Engineer: The target is an REase AHJR-like domain-containing protein from Alphaproteobacteria: MNTARHQASQEELNMLASLRRQYESKGFSFEMEPDLQGLPDFLQSYVPDAIARKAGENVAIEVRKSRSRASEFSLHQIRSLFDGHPDWTFAVAYAAEDPLKTLTIKPAAVPAIRRQLADVRALITQGQSRAAFLLAWSLLEATLLNVEGEQEARPRTPASVLQGLAMLGRIKPETERRLRSAILLRNAVVHGDLTMEPTEQDVDTLANVIEEALSEV

The starting minibinder is: NNDESDEELLRKLEAIGEEVFKEYLEEALSYQVSEEKLRMYVQKVIDELMRNRDEYKGMSLDELRELMREFIQDMLKLERKYYEMLMKELK

Computed backbone of the complex, before any changes:
């Protein structure tokens, strides 16, 4: 009895369906379980989970459950097959990976941050402290990403944002420690706990920290 | 994080490698992966772990065994995909 036919996990199938929608929305054709006849010879015995194609662009897609040392070892071998084939890209997607970990962010410029900081203060004046608080936390992260100076960045947790700004010397260590309880309030507010209401002082504190972090030392 | 020698770690990995080889042999053969090829895969994993040995010294036998299983399972996933495609194309 042959039970060796392995089905991809539901997570992997969901990822493939999501990738199909993403690639097709960008004008690619998308083929799951491609035939060996349609694969270029340089792939040897490697069979991707899917192929996406658009004029002059070919993407071999591999889906794995999660990022691991074992998967990275085998994927390194596969990735090397693509050396010398610039019309092909090898793309790996992790089905169990938090979608936020795959998001890339273009860091905002200081003037854009300051413009929205003015919006935070206007929201306080309008009595909209909850909205101002959430925007202020967003701007604190934007400030860290700006200060780090990368061309592309990834989302950070609130604790990582505070730690990063302190490690870069942009906020004082006591400022980082003082804002720890604000993380608990932020998490409650962002996840819909309407019984937790940030005060104007909570927002002012964040706005001042953003201004501190934007000041060059 | 301890004073385990390279030789002590290697002996552990070789013993675990034989266990994992025996554990996966029937599955590998079902995908037309020869005994020799499976031994080569186990050796490649041992070599990789020894290349990074400072990370693995002091790990328990159970942790190392599970790690080696993960590597072998991942390599066999690729072999199964190829085998299934060959069977599809040969019908």
């Amino acid at each position: 009895m042959n039970t060796a036919r392995h089905q991809a996990s539901q997570e992997e199938l969901n990822m493939l369906a999501s990738l199909r929608r993403q690639y097709e929305s960008k004008g690619f054709s998308f083929e799951m379980e491609p035939d060996l006849q349609g694969l270029p010879d340089f792939l040897q015995s490697y069979v991707p989970d899917a192929i996406a194609r658009k004029a002059g662009e070919n993407v071999a897609i591999e889906v794995r459950k999660s990022r691991s040392r074992a998967s990275e070892f085998s994927l390194h071998q596969i990735r090397s097959l693509f050396d010398g084939h610039p019309d092909w890209t090898f793309a790996v997607a992790y089905a169990a990976e938090d979608p936020l970990k795959t998001l890339t962010i273009k860091p905002a410029a200081v003037p854009a941050i300051r413009r929205q900081l003015a919006d935070v203060r206007a929201l306080i004046t309008q009595g909209q402290s909850r909205a101002a608080f959430l925007l202020a936390w967003s701007l604190l992260e934007a400030t860290l990403l700006n200060v780090e100076g990368e061309q592309e960045a990834r989302p950070r947790t609130p604790a990582s944002v505070l730690q990063g700004l302190a490690m870069l010397g942009r906020i004082k260590p006591e400022t980082e420690r003082r804002l720890r309880s604000a993380i608990l309030l932020r998490n409650a507010v962002v996840h819909g706990d309407l019984t937790m209401e940030p005060t104007e002082q909570d927002v002012d504190t964040l706005a001042n920290v953003i201004e501190e972090a934007l000041s060059e030392v | 994080n301890n004073d385990e020698s390279d030789e002590e770690l290697l002996r552990k990995l070789e013993a675990i490698g034989e266990e994992v080889f025996k554990e996966y042999l029937e599955e590998a053969l079902s995908y037309q992966v020869s005994e020799e090829k499976l031994r080569m895969y186990v050796q490649k994993v041992i070599d990789e772990l020894m290349r990074n040995r400072d990370e693995y010294k002091g790990m328990s036998l159970d942790e190392l065994r599970e790690l080696m299983r993960e590597f072998i399972q991942d390599m066999l996933k690729l072999e199964r995909k190829y085998y299934e495609m060959l069977m599809k194309e040969l019908k």

Analyst: Every structure and binding outcome here is predicted, and none is measured.

Engineer: What does changing the binder's leucine 78 to lysine do?

Analyst: Predicted affinity holds about level, so the start remains the working design. Leu78 packs against the target's Tyr46 and Ile78, while lysine only grazes its Ser45. The contacts don't explain why losing that packing costs so little.

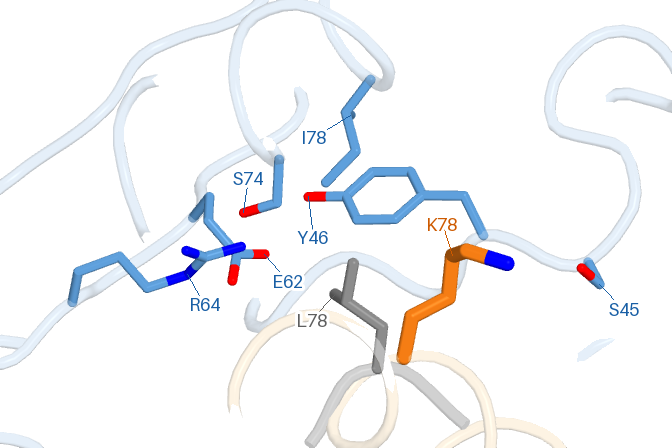
Leucine 78 to lysine near target Ser45, Tyr46 and Ile78, with the old side chain gray, the new one orange and target residues blue. Each close-up shows one of several predicted models, with close polar atoms joined by dashes; only those that persist from model to model count as bonds in the text.

Engineer: And aspartate 74 to leucine?

Analyst: The modelled interaction gets weaker. Asp74, on the binder's third helix, forms a salt bridge with target Arg64 and a hydrogen bond to target Ser74. Leucine's side chain can make neither, which may be why this mutant has no reliable placement.

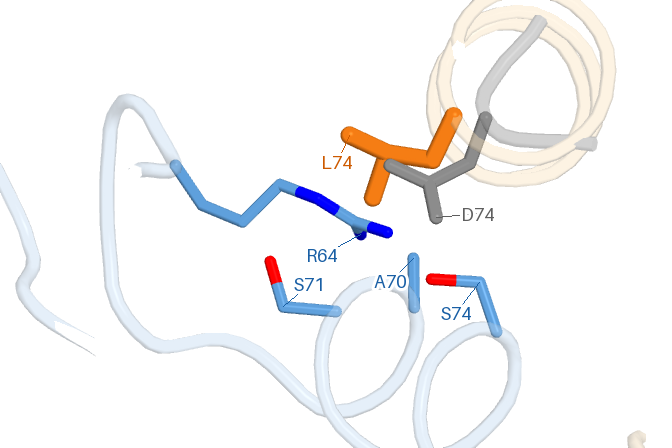
Aspartate 74 to leucine, with target Arg64, Ser71 and Ser74.

Engineer: What about tyrosine 82 to arginine?

Analyst: Predicted affinity falls. Tyr82 rests against target Ser45, and with arginine the binding arrangement is uncertain. A flat ring perhaps suits this loop better than a flexible, charged chain.

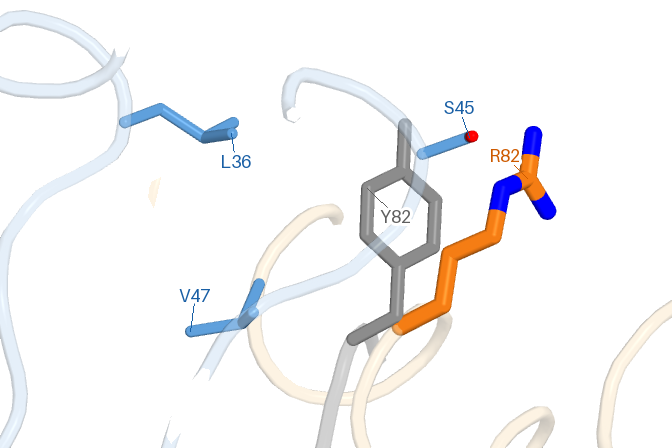
Tyrosine 82 to arginine, with target Leu36, Ser45 and Val47.

Engineer: How does phenylalanine 71 to tyrosine fare?

Analyst: It is computed to be unfavorable in this design. Phe71 lies against Arg69, Ala70 and Phe73 on a target helix. Tyrosine adds only a hydroxyl, but the mutant cannot be placed confidently, leaving the cause unclear.

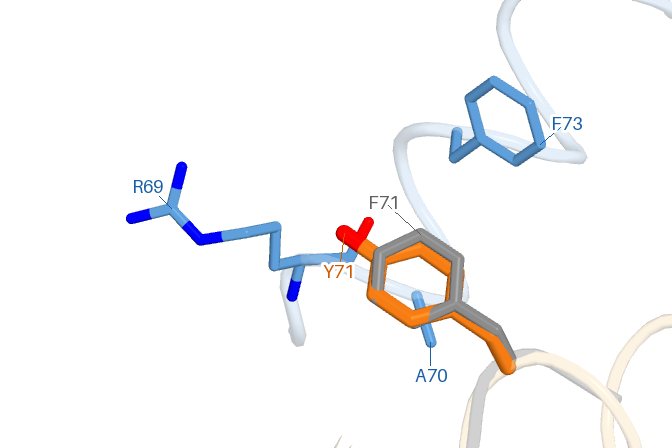
Phenylalanine 71 to tyrosine, overlaid on the earlier pose beside target Arg69, Ala70 and Phe73.

Engineer: Suppose phenylalanine 71 to aspartate comes with lysine 81 to methionine?

Analyst: Predicted affinity falls sharply, and no dependable pose emerges. The binder gives up both its ring against the target helix and Lys81's salt bridges to target Asp49 and Glu62. This mutant cannot apportion the damage.

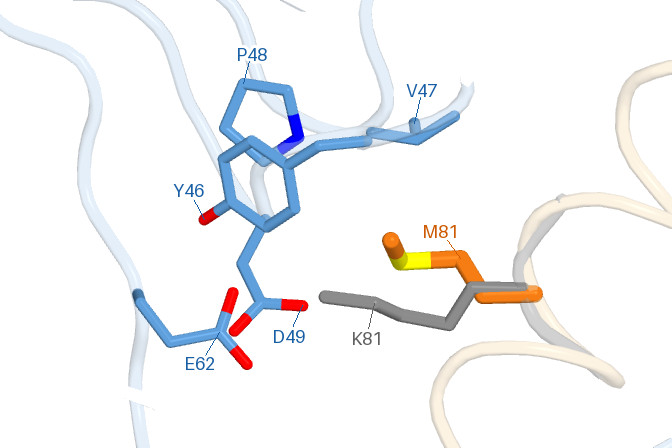
Lysine 81 to methionine, overlaid on the earlier pose beside target Val47, Asp49 and Glu62.

Engineer: What happens with lysine 77 to methionine?

Analyst: Predicted affinity rises, and Met77 enters the working design. Lys77 forms a salt bridge with target Glu12 but sits close to the target's positive Arg64. Methionine packs against that arginine instead, and binder Tyr82 gains contact with target Val47. Relief of charge repulsion plausibly outweighs the lost bridge.

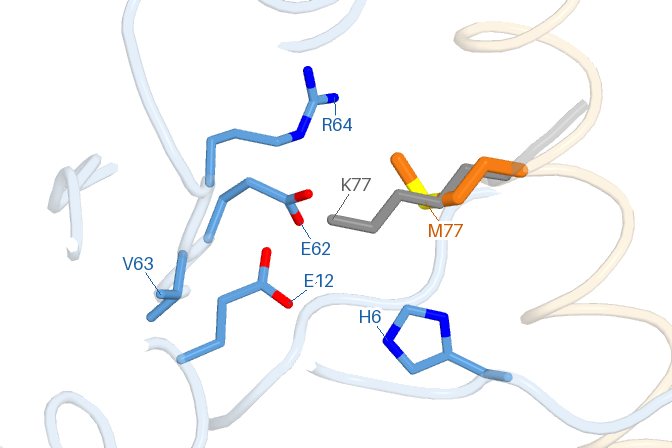
Lysine 77 to methionine, with target Glu12, Val63 and Arg64.

Engineer: And lysine 81 to methionine alone, on that design?

Analyst: The modelled interaction gets much weaker, with no trustworthy placement. Methionine has roughly lysine's reach but cannot pair with Asp49 and Glu62 on the target's strands, so the positive charge appears to be what matters.

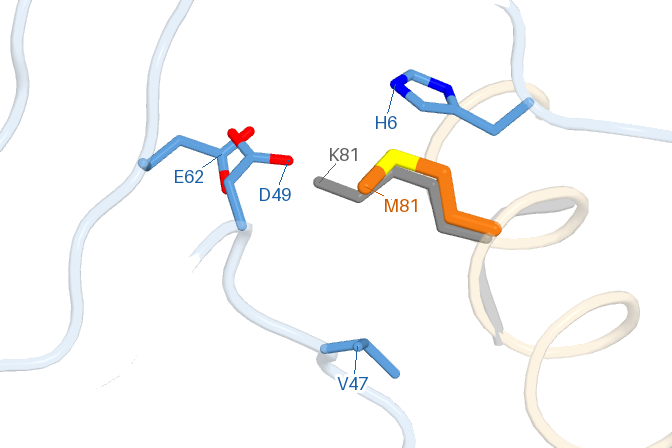
Lysine 81 to methionine, overlaid on the earlier pose near target Asp49 and Glu62.

Engineer: What about lysine 88 to arginine?

Analyst: It is predicted to strengthen binding and is kept. Lys88 forms a salt bridge with target Glu33, whereas arginine only brushes that residue and neighboring Pro34. Binder Tyr82 gains packing against target Tyr46, which may help, but arginine's own contacts don't explain the gain.

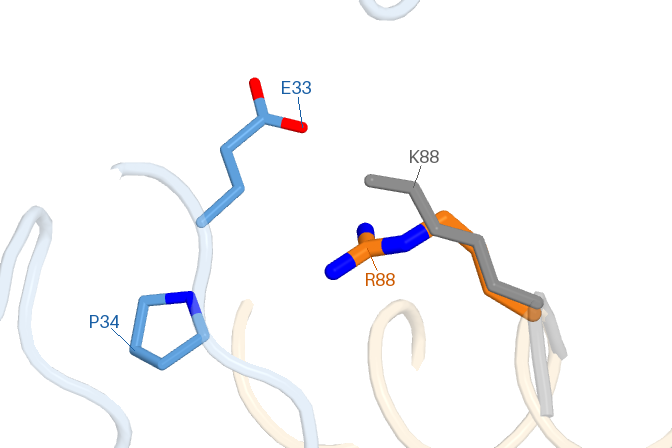
Lysine 88 to arginine, with target Glu33 and Pro34.

Engineer: How about phenylalanine 71 to glutamine?

Analyst: Predicted affinity falls steeply, and the pose becomes uncertain. A polar amide probably cannot replace the broad ring surface that meets target Arg69, Ala70 and Phe73.

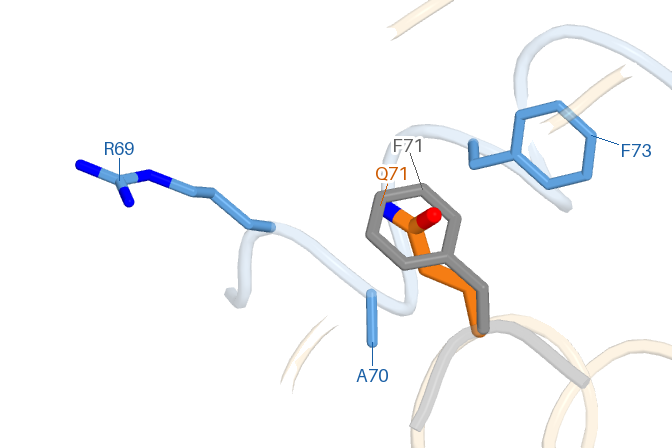
Phenylalanine 71 to glutamine, with target Arg69, Ala70 and Phe73.

Engineer: And phenylalanine 71 to methionine with methionine 85 to tyrosine?

Analyst: The pair is computed to be strongly unfavorable. Met71 still meets target Ala70 and Phe73 but loses Arg69. Tyr85 retains target Leu36 and Val47 but loses Asp35 and Leu39. Despite some new contacts elsewhere, both positions pack less widely, and either could be responsible.

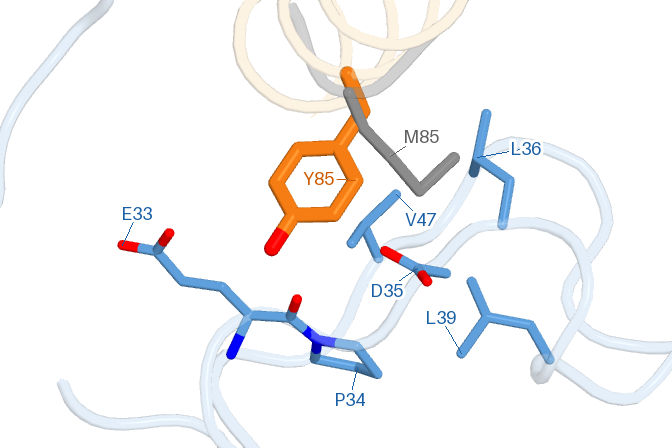
Methionine 85 to tyrosine, with target Asp35, Leu36, Leu39 and Val47.

Engineer: What of aspartate 74 to serine plus arginine 80 to methionine?

Analyst: Together they are predicted to weaken binding. Ser74 preserves the hydrogen bond to the target's own Ser74 but loses the salt bridge to its Arg64. Met80 packs against target Arg5 and His6, where arginine hardly made contact. The lost bridge is a likely cause, though neither mutation is isolated.

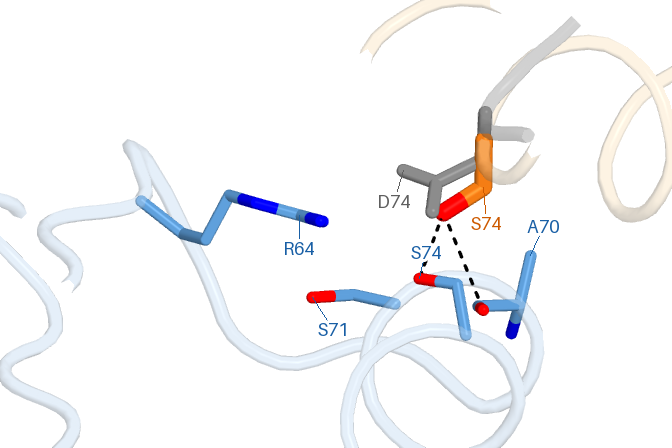
Aspartate 74 to serine, with target Arg64, Ala70 and Ser74.

Engineer: What does glutamate 48 to proline do?

Analyst: Predicted affinity falls. Both residues touch target Phe73, but binder Phe71 loses contact with target Arg69 and Ala70. Proline may distort the binder's second helix and shift the neighboring packing.

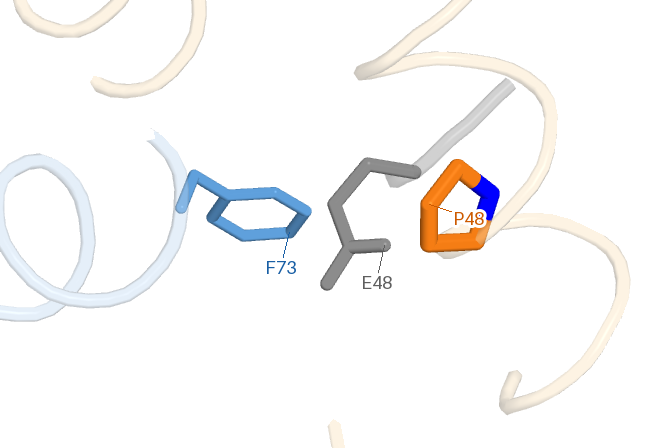
Glutamate 48 to proline, with target Phe73.

Engineer: And glutamate 48 to leucine?

Analyst: The modelled interaction weakens again. Leucine keeps the contact with target Phe73, and binder Arg88 even gains hydrogen bonds to the target backbone, so the contacts offer no explanation. Since leucine suits helices, distortion alone is unlikely to explain the preference for glutamate.

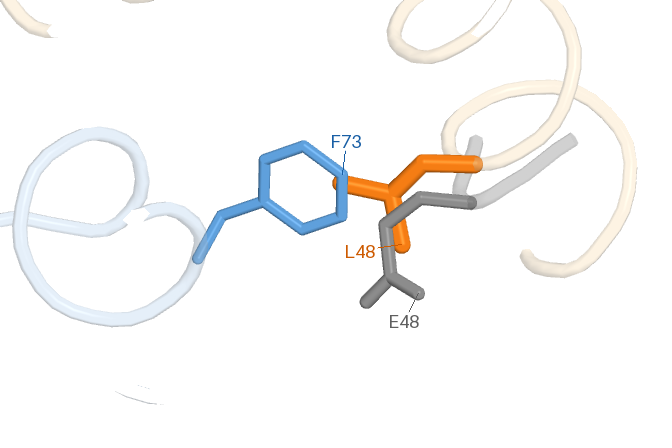
Glutamate 48 to leucine, with target Phe73.

Engineer: How does glutamate 70 to isoleucine fare?

Analyst: It is computed to be unfavorable. Either side chain only skims target Ala70, so the added hydrophobic surface finds little to cover. The contacts don't reveal why the mutant does worse.

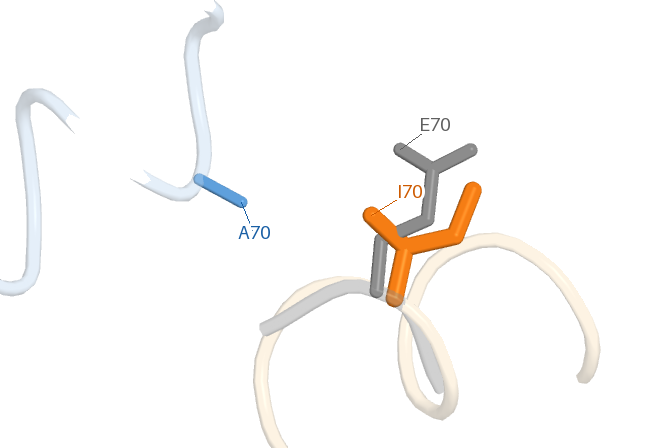
Glutamate 70 to isoleucine, with target Ala70.

Engineer: What about methionine 75 to phenylalanine with glutamate 89 to serine?

Analyst: The modelled interaction gets stronger, and both join the working design. Ser89 keeps the hydrogen bond to target Leu36's backbone while removing a negative charge near target Asp35. Met75 touches target Phe73; Phe75 has no consistent target contact, but binder Tyr41 and Lys44 now meet that ring. Reduced repulsion, repacking or both could account for the gain.

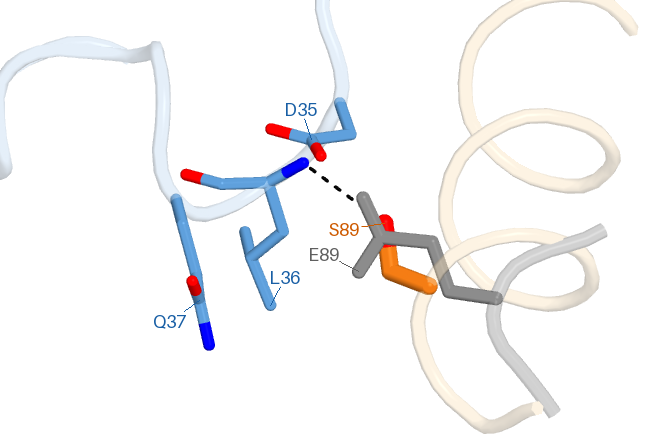
Glutamate 89 to serine, with target Asp35 and Leu36.

Engineer: What does phenylalanine 71 to tyrosine do in this background?

Analyst: Predicted affinity is essentially unchanged, and Phe71 stays. Tyrosine covers the same target residues, Arg69, Ala70 and Phe73. The mutation was unfavorable earlier, so tolerance of the hydroxyl seems to depend on the surrounding sequence.

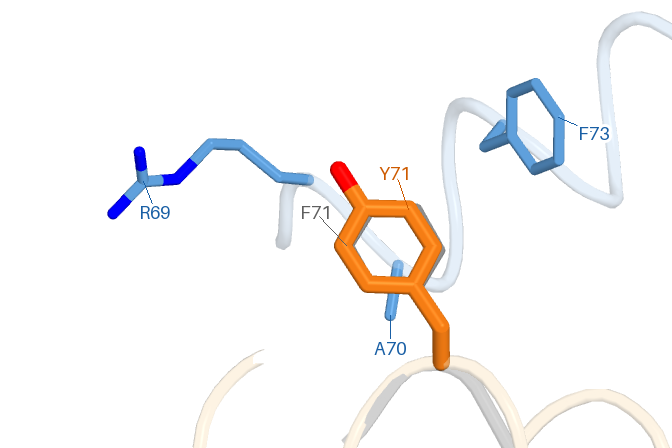
Phenylalanine 71 to tyrosine, with target Arg69, Ala70 and Phe73.

Engineer: And tyrosine 41 to isoleucine with phenylalanine 71 to leucine?

Analyst: They are predicted to weaken binding greatly. Leu71 misses target Arg69, and binder positions 41 and 44 both lose target Phe73. Binder Phe75 now meets that ring, apparently without compensating. Either lost aromatic side chain could matter.

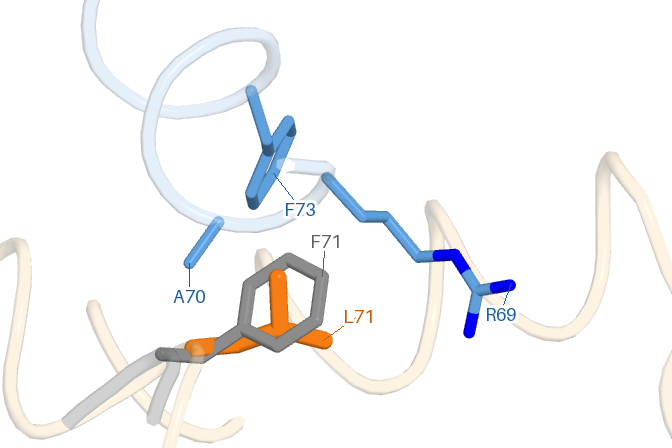
Phenylalanine 71 to leucine, with target Arg69, Ala70 and Phe73.

Engineer: How about serine 89 to isoleucine?

Analyst: Predicted affinity falls. Isoleucine packs against target Leu36 instead of hydrogen bonding to its backbone. Binder Leu86 also loses that leucine, and binder Tyr82 loses target Tyr46. The hydrogen bond may help seat this end of the helix.

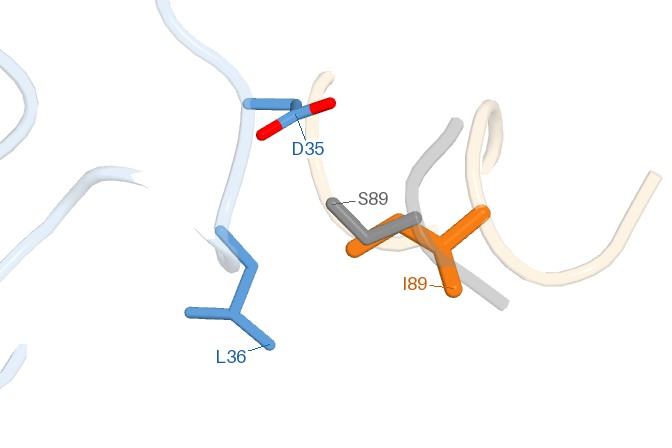
Serine 89 to isoleucine, with target Asp35 and Leu36.

Engineer: Which design comes out best overall?

Analyst: The one carrying lysine 77 to methionine, lysine 88 to arginine, methionine 75 to phenylalanine and glutamate 89 to serine. Its modelled interaction is far stronger than the start's, and its interface is confidently predicted. Its sequence is: NNDESDEELLRKLEAIGEEVFKEYLEEALSYQVSEEKLRMYVQKVIDELMRNRDEYKGMSLDELRELMREFIQDFLMLERKYYEMLMRSLK

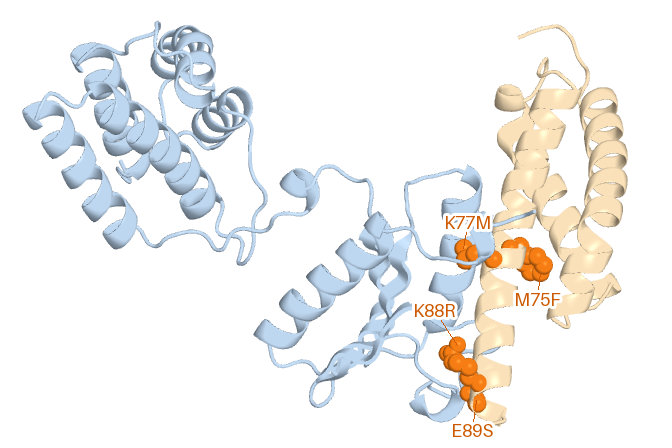
The final complex, with the target pale blue, the binder pale orange and side chains that differ from the start as orange spheres.

Engineer: What does this target want from a binder?

Analyst: The predictions favor an interface carried mainly by the binder's third helix. Position 71 wants an aromatic ring, most dependably phenylalanine, across target Arg69, Ala70 and Phe73. Charges should be matched, with Lys81 facing target Asp49 and Glu62, and Asp74 facing target Arg64. Binder Tyr82, Met85 and Leu86 cover the target's loop residues around Leu36 and Val47, while Tyr41, Lys44 and Glu48 from the second helix gather around target Phe73.

They also favor arginine over lysine at 88, and neutral residues where like charges would meet: methionine at 77 and, on less direct evidence, a hydrogen-bonding serine at 89. They disfavor nonaromatic residues at 71, removing the charge at 74 or 81, arginine at 82, proline or leucine at 48, and isoleucine at 70 or 89.